# Designing a minibinder for the Enterococcus phage gp6-like head-tail connector protein

Target: MNKEQANELATKELANFKKRMKIFGKSEDENLENILSASFMRINQLVGPYDANNDLNFIELVFERSRYAYNDSIEYFEGNFQSFILDYSLQNMIMDGD

Starting binder: DEEDEDKEIKELIERVTSFFKRMAQNFPGQPNVNRKEFDRILNYLERKLRKSKSPLAKRILKKIDRIRRKTKDEDSIDLREVISFLEKLLD

Predicted starting complex, target first:
């Protein structure tokens, strides 16, 4: 996933992320899009390509990483989600090999 | 053709090994692979290898049987140890 693709996805999902975070108004939109875009790229690196059949798991990881980043806690995300990331990544590799 | 089938077998093992090497790079704190995840990898490899009549596939299946016996009482396996097991399948 390149940066342009991640930016497009971040713009698409901004409203959903703001609703999840209960953030109203538009003053933080650029910052939130940057956070989401970085999360799309990192999660894609960790678990592989975005898959419409598993998009809820991918989007959950993107939103949780973005929540950690928004709260200045990004250094804790990968450790706290290690088992989830490994399980999801393994499932994707096995399904792609089928 | 046995050579083409052996190439596919080697590519399978290398793909799985590379997956775990990428995981180790992404999680430098030495994550563990839990028993369920480890068994899923072994089951996956066995399922793919049992489709082959190649002597290479049969030798790798025997090595997987030895790995299962060696690890039968472990609830989790160090990711680096998993990589070592996978690398040794092609020795």
């Amino acid at each position: 996933m390149n940066k342009e693709q991640a930016n497009e996805l971040a713009t698409k999902e901004l409203a959903n992320f703001k609703k999840r975070m209960k953030i109203f108004g538009k003053s933080e939109d650029e910052n939130l899009e940057n956070i989401l875009s970085a999360s799309f790229m990192r999660i894609n690196q960790l678990v592989g390509p975005y898959d419409a059949n598993n998009d809820l798991n991918f989007i959950e990881l993107v939103f949780e990483r973005s929540r950690y980043a928004y709260n200045d806690s990004i250094e804790y995300f990968e450790g706290n989600f290690q088992s989830f990331i490994l399980d999801y990544s393994l499932q994707n590799m096995i399904m792609d090999g089928d | 053709d046995e050579e083409d089938e052996d190439k596919e077998i080697k590519e399978l093992i290398e793909r799985v090994t590379s997956f775990f090497k990428r995981m180790a790079q992404n999680f430098p704190g030495q994550p563990n692979v839990n028993r369920k995840e480890f068994d899923r990898i072994l089951n996956y490899l066995e399922r793919k290898l049992r489709k082959s009549k190649s002597p290479l596939a049969k030798r790798i299946l025997k090595k997987i049987d030895r790995i299962r016996r060696k690890t039968k009482d472990e609830d989790s396996i160090d990711l680096r140890e998993v990589i070592s097991f996978l690398e040794k399948l092609l020795d």

Every effect reported here rests on a computer's assessment of a predicted interface, so neither structures nor outcomes are measured.

## Around the target's Leu86 and Leu90

Binder Met23 rests against target Leu86 and Ser89, and binder Arg40 against target Ile94. True or false: Met23 to Gln with Arg40 to Lys weakens binding.

Prediction: False, binding strengthens, and this mutant becomes the parent, the best design so far. Gln23 keeps Leu86, while Lys40 keeps Ile94, reaches Leu90 and forms a salt bridge with Asp87. Lysine's greasy stem and charged tip plausibly suit this mixed patch.

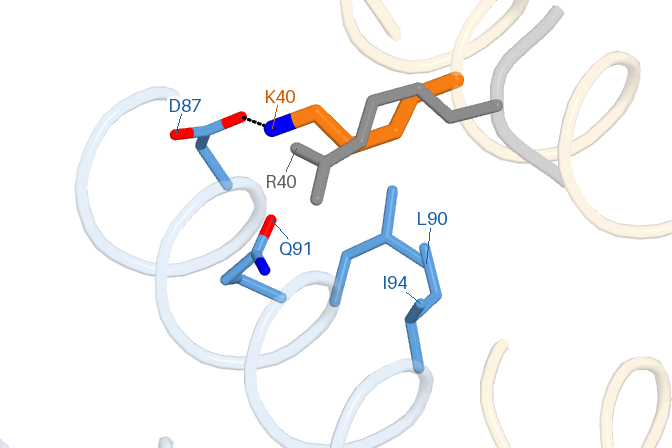
Arg40 to Lys near Asp87, Leu90, Gln91 and Ile94, with the old side chain gray, the new one orange and target residues blue. Each close-up shows one of several predicted models, with close polar atoms joined by dashes; only those that persist from model to model count as bonds in the text.

Binder Phe20 grazes target Leu86 and Leu90; binder Phe27 covers target Leu46, Glu78, Gln82 and Ile85. Does Phe20 to Met with Phe27 to Thr outperform the parent?

Prediction: No, it underperforms. Met20 has no lasting contact and Thr27 keeps only Gln82, suggesting lost hydrophobic cover.

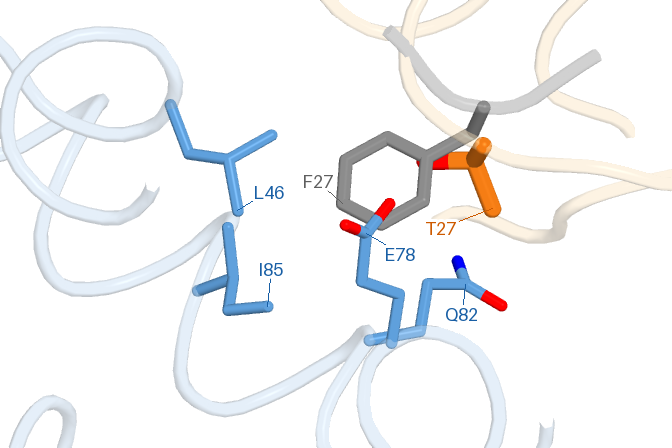
Phe27 to Thr near target Leu46, Glu78, Gln82 and Ile85.

Binder Arg15 and Asn32 make backbone hydrogen bonds with target Met93 and Gln82, respectively. Binder Ile41 skims Leu90 and Met93, and Arg47 pairs with Asp98. Do Arg15 to Asn, Asn32 to Lys, Ile41 to Trp and Arg47 to Glu together improve, impair or maintain binding?

Prediction: They likely impair it severely. Trp41 meets Leu90, but both hydrogen bonds and the salt bridge vanish. Asp98 may also repel Glu47.

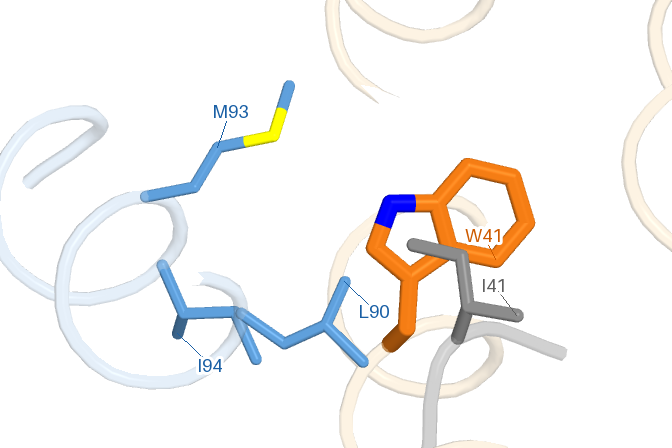
Ile41 to Trp near target Leu90, Met93 and Ile94.

Binder Phe19 spans target Leu86, Ser89, Leu90 and Met93. Binder Arg15 bonds to Met93, Gln23 touches Leu86, and Lys48 engages Gly97 and Asp98. For tighter binding, is Arg15 to Lys, Phe19 to Leu, Gln23 to Arg and Lys48 to Met worth synthesizing?

Prediction: No, it probably binds far worse. No reliable arrangement emerges, so contacts cannot identify the cause.

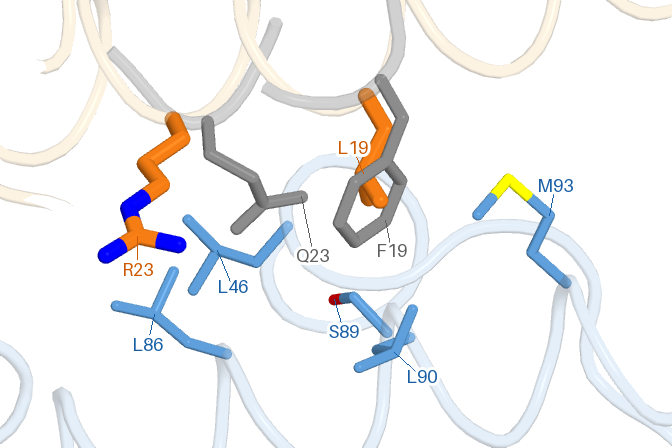
Phe19 to Leu and Gln23 to Arg near target Leu46, Leu86, Ser89, Leu90 and Met93.

## The binder's first helix and loop

Binder Val16 brushes target Met93, Gln23 touches Leu86, and Phe27 covers Leu46, Glu78, Gln82 and Ile85. Does Val16 to Leu, Gln23 to Trp and Phe27 to Tyr make a weaker or stronger partner?

Prediction: Much weaker, it appears. Leu16 settles on Met93 and Trp23 adds Ile85, but Tyr27 loses Gln82 and Ile85, and binder Arg47 loses Asp98. The added bulk may shift the binder.

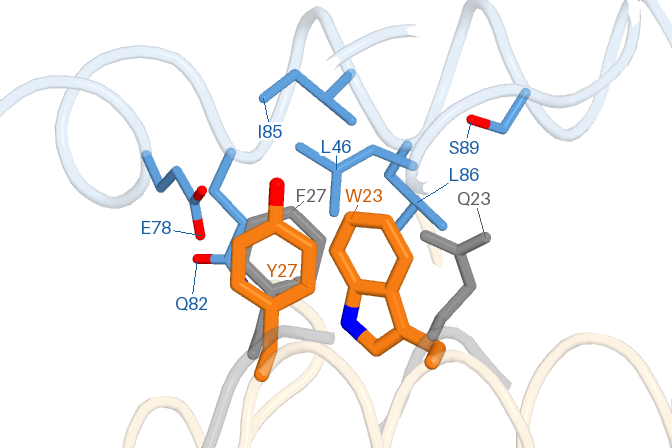
Phe27 to Tyr and Gln23 to Trp near target Leu46, Glu78, Gln82, Ile85 and Leu86.

Binder Asn26 touches target Leu46 and makes a backbone bond with Arg42; Phe27 covers the patch around Ile85, and Asn32 bonds to Gln82. Is Asn26 to Leu, Phe27 to Leu and Asn32 to Ile harmful or helpful?

Prediction: Helpful, and this becomes the parent. Both backbone bonds survive, and Leu26 adds Gln45, though Leu27 makes only glancing contact. Binder Arg22 and Gln23 now bond to the backbone of target Gln45 and Leu46, suggesting a better-seated helix.

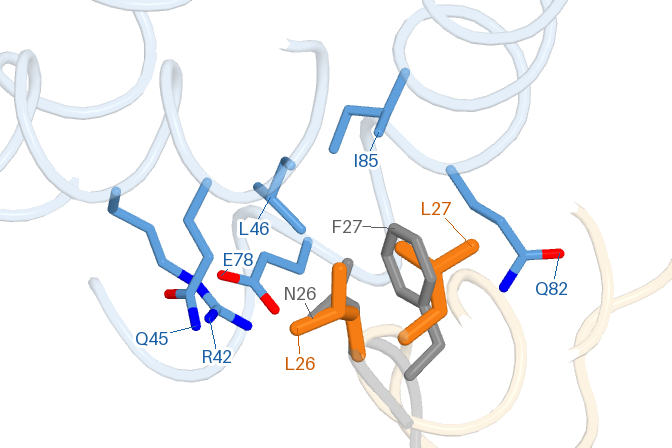
Asn26 to Leu and Phe27 to Leu near target Arg42, Gln45, Leu46, Gln82 and Ile85.

Binder Phe19 spans target Leu86 to Met93, Arg22 bonds to Gln45, Pro31 skims Gln82, and Glu37 sits by the like-charged Asp87. True or false: Phe19 to Met, Arg22 to Glu, Pro31 to Asp and Glu37 to Gln weaken binding.

Prediction: True. Gln37 hydrogen-bonds to Ser83 and Asp87, but Met19 loses Ser89, Glu22 loses Gln45, and binder Lys40 loses its salt bridge. These losses apparently outweigh the relieved repulsion.

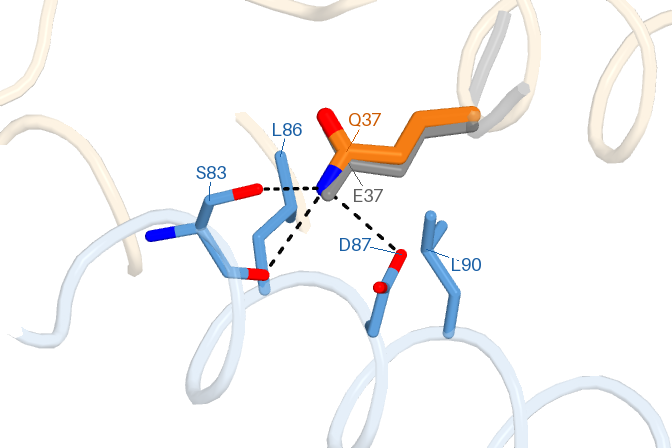
Glu37 to Gln near target Ser83, Leu86, Asp87 and Leu90.

Binder Leu26 engages target Arg42, Gln45 and Leu46, while Phe20 and Val33 brush Leu86. Does Phe20 to His, Leu26 to Val and Val33 to Glu outperform the parent?

Prediction: No, it falls far short, with no dependable complex to inspect. Polar groups beside Leu86 are one possible cause.

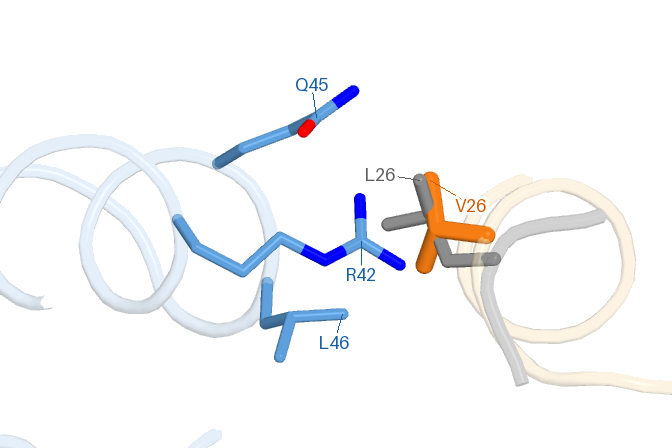
Leu26 to Val near target Arg42, Gln45 and Leu46.

## The two ends of the interface

Binder Arg15 and Gln23 bond to the backbone of target Met93 and Leu46; Glu37 neighbors Asp87, and Tyr44 lies on Ile94. Do Arg15 to Lys, Gln23 to Met, Glu37 to Gln and Tyr44 to His improve, impair or maintain binding?

Prediction: They likely maintain it, and the parent stays. Lys15 pairs with Asp96, Met23 reaches Ser89, Gln37 bonds to Ser83 and Asp87, and His44 keeps Ile94. Losing both backbone bonds and the salt bridges of binder Lys40 and Arg47 may cancel these gains.

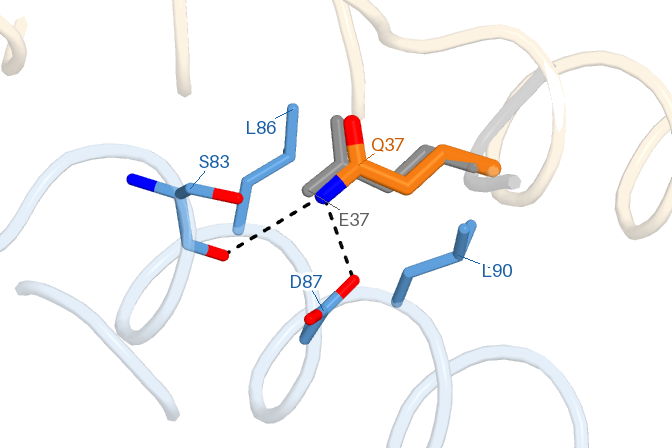
Glu37 to Gln beside target Ser83, Leu86, Asp87 and Leu90.

Binder Arg22 bonds to target Gln45, and Tyr44 lies on Ile94. For tighter binding, is Arg22 to Glu with Tyr44 to Phe worth making?

Prediction: No, it probably binds worse. Phe44 keeps Ile94 and adds Gly97, but Glu22 loses Gln45, presumably because glutamate cannot donate a hydrogen bond to a backbone carbonyl.

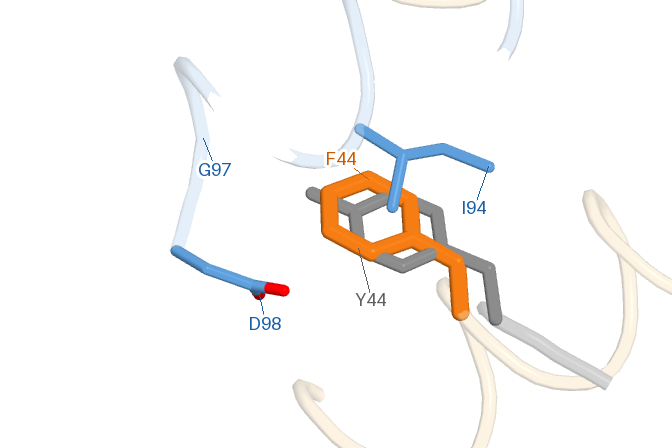
Tyr44 to Phe near target Ile94, Gly97 and Asp98.

Binder Arg22 holds target Gln45, and Arg47 pairs with Asp98. Does Arg22 to Phe with Arg47 to Lys make a weaker or stronger partner?

Prediction: Far weaker, it appears. Phe22 only grazes Gln45, and Lys47 loses Asp98 despite keeping its charge. Arginine's reach may matter at both ends.

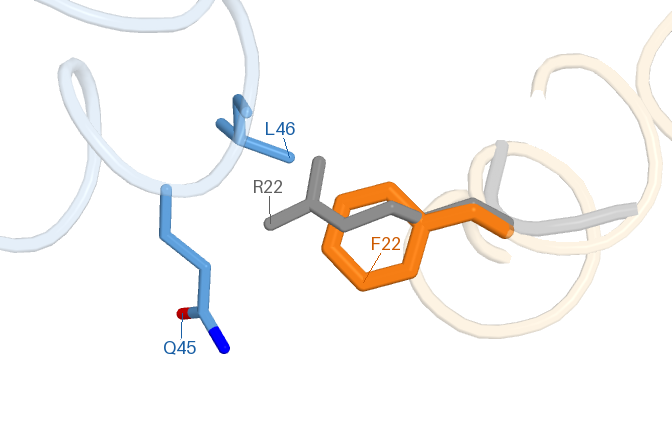
Arg22 to Phe near target Gln45 and Leu46.

Binder Phe19 spans target Leu86 to Met93, Arg22 holds Gln45, and Lys40 engages Asp87, Leu90 and Ile94. Is Phe19 to His, Arg22 to Gln and Lys40 to Phe harmful or helpful?

Prediction: Harmful. His19 bonds to Ser89 but leaves both leucines, Gln22 lets go, and Phe40 keeps only Ile94. One new hydrogen bond seems poor compensation.

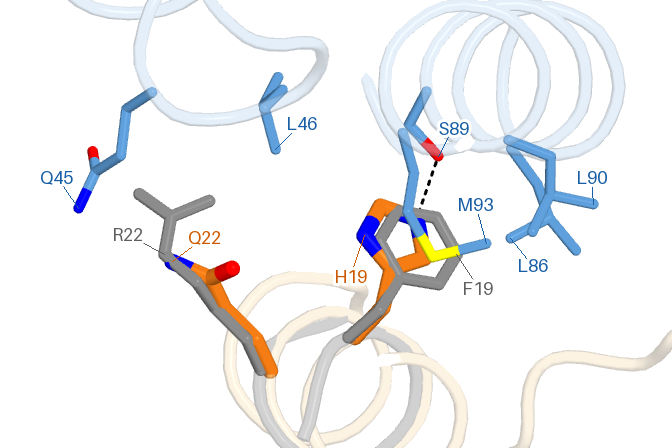
Phe19 to His and Arg22 to Gln near target Gln45, Leu46, Leu86, Ser89, Leu90 and Met93.

## Along the target's Leu86 to Ile94 face

Binder Arg15 bonds to target Met93, and Ile41 skims Leu90 and Met93. True or false: Arg15 to Leu with Ile41 to Phe weakens binding.

Prediction: True, and greatly. Leu15 loses contact. Phe41 presses on Leu90 and Met93, yet binder Phe19 and Glu37 leave Leu86, and Lys40 leaves Asp87. The ring may wedge the surfaces apart.

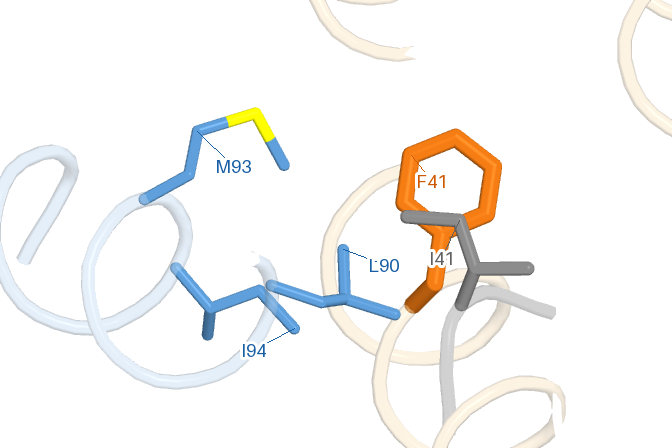
Ile41 to Phe near target Leu90, Met93 and Ile94.

Binder Arg22 holds target Gln45, and Tyr44 lies on Ile94. Does Arg22 to Gln with Tyr44 to His outperform the parent?

Prediction: No, it underperforms. His44 keeps Ile94, but Gln22 loses Gln45, and binder Arg47 and Lys48 lose bonds to Asp98 and Gly97. Since His44 appeared in a neutral mutant, losing Arg22 is the likelier cause.

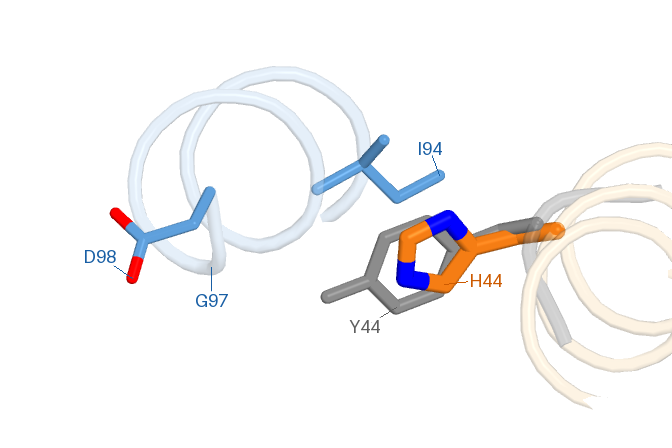
Tyr44 to His near target Ile94, Gly97 and Asp98.

Binder Lys10, Glu11 and Ala24 make no lasting target contact, while Ile41 skims Leu90 and Met93. Do Lys10 to Ile, Glu11 to Lys, Ala24 to His and Ile41 to Ala improve, impair or maintain binding?

Prediction: They likely improve it, giving a new parent. Ile10, Lys11 and His24 stay clear of the target. Binder Ala41 and Phe20 settle on Leu90, Val33 meets Leu86, and Lys40 bonds to Gln91. Alanine may allow a closer approach, though its effect is not isolated.

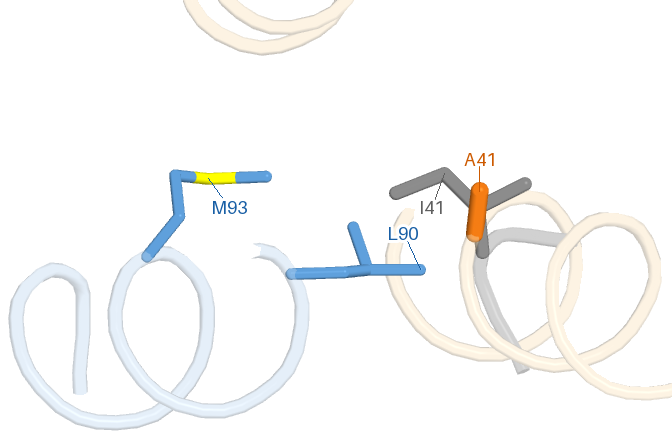
Ile41 to Ala near target Leu90 and Met93.

Binder Phe19 spans target Leu86 to Met93, and Ile32 makes a backbone bond with Gln82. For tighter binding, is Phe19 to Asn with Ile32 to Thr worth making?

Prediction: No, it probably binds much worse. Asn19 bonds to Ser89 but abandons both leucines, and Thr32 loses the backbone bond. A small amide seems unable to cover this greasy surface.

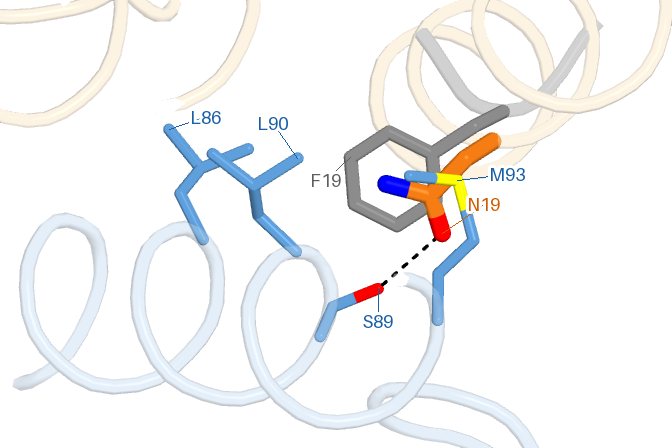
Phe19 to Asn near target Leu86, Ser89, Leu90 and Met93.

Binder Phe19 covers that same target patch, Arg22 holds Gln45, Leu27 brushes Leu46, Gln82 and Ile85, and Tyr44 lies on Ile94. Does Phe19 to Asn, Arg22 to Ile, Leu27 to Tyr and Tyr44 to Asn make a weaker or stronger partner?

Prediction: Far weaker, it appears. The model finds no convincing placement, perhaps because several anchors go at once.

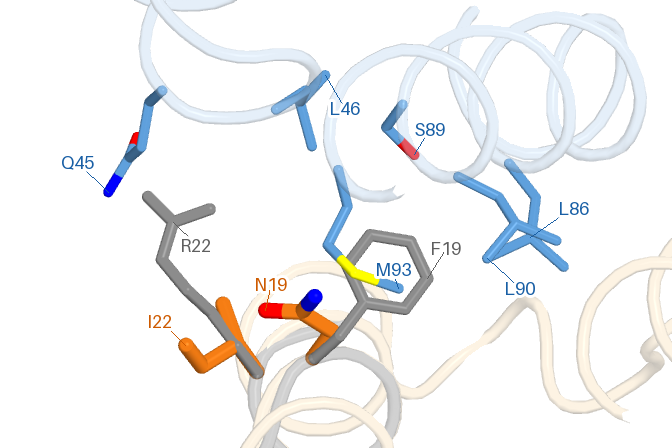
Phe19 to Asn and Arg22 to Ile, overlaid on the parent's pose, near target Gln45, Leu46, Leu86, Leu90 and Met93.

Binder Phe19 and Phe20 share target Leu90, Pro31 skims Gln82, and Tyr44 lies on Ile94. Is Phe19 to Trp, Phe20 to Met, Pro31 to Thr and Tyr44 to Asn harmful or helpful?

Prediction: Very harmful. The placement is too uncertain for contacts to explain why.

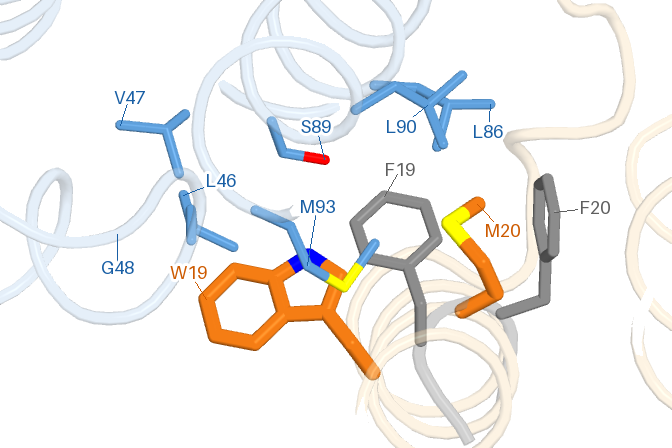
Phe19 to Trp and Phe20 to Met near target Leu46, Leu86, Ser89, Leu90 and Met93.

## What this target wants

The best design is the parent that introduced Ala41, predicted to bind far better than the start. It carries Ile10, Lys11, Gln23, His24, Leu26, Leu27, Ile32, Lys40 and Ala41.

Final binder: DEEDEDKEIIKLIERVTSFFKRQHQLLPGQPIVNRKEFDKALNYLERKLRKSKSPLAKRILKKIDRIRRKTKDEDSIDLREVISFLEKLLD

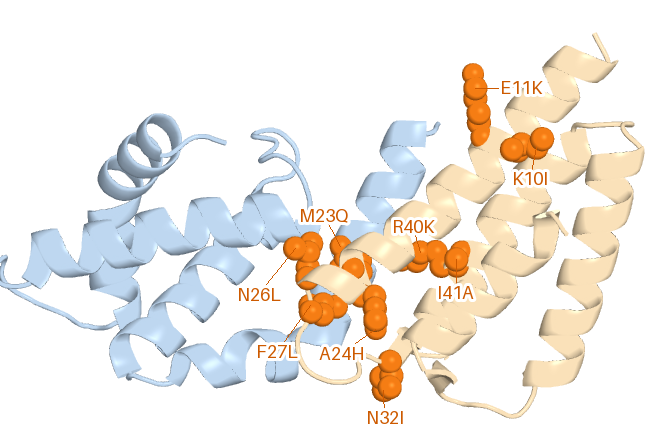
The final complex, with the target pale blue, the binder pale orange and side chains that differ from the start as orange spheres.

The predictions favor hydrophobic cover for the target's Leu86, Leu90, Met93 and Ile94, supplied by binder Phe19, Phe20, Val33, a small Ala41 and a ring at position 44. On the other flank, they favor binder Leu26 against target Leu46, with Arg22 and Gln23 bonding to the backbone of Gln45 and Leu46, and a backbone bond from position 32 to Gln82.

Positive binder side chains line the acidic rim: Lys36 and Lys40 at target Asp87, Arg15 at Asp96, and Arg47 and Lys48 at Asp98.

The predictions argue against replacing binder Phe19 or Arg22, putting large rings at position 41, or placing polar residues at 27. Every such mutant fares worse, although each carries other substitutions that could share the blame.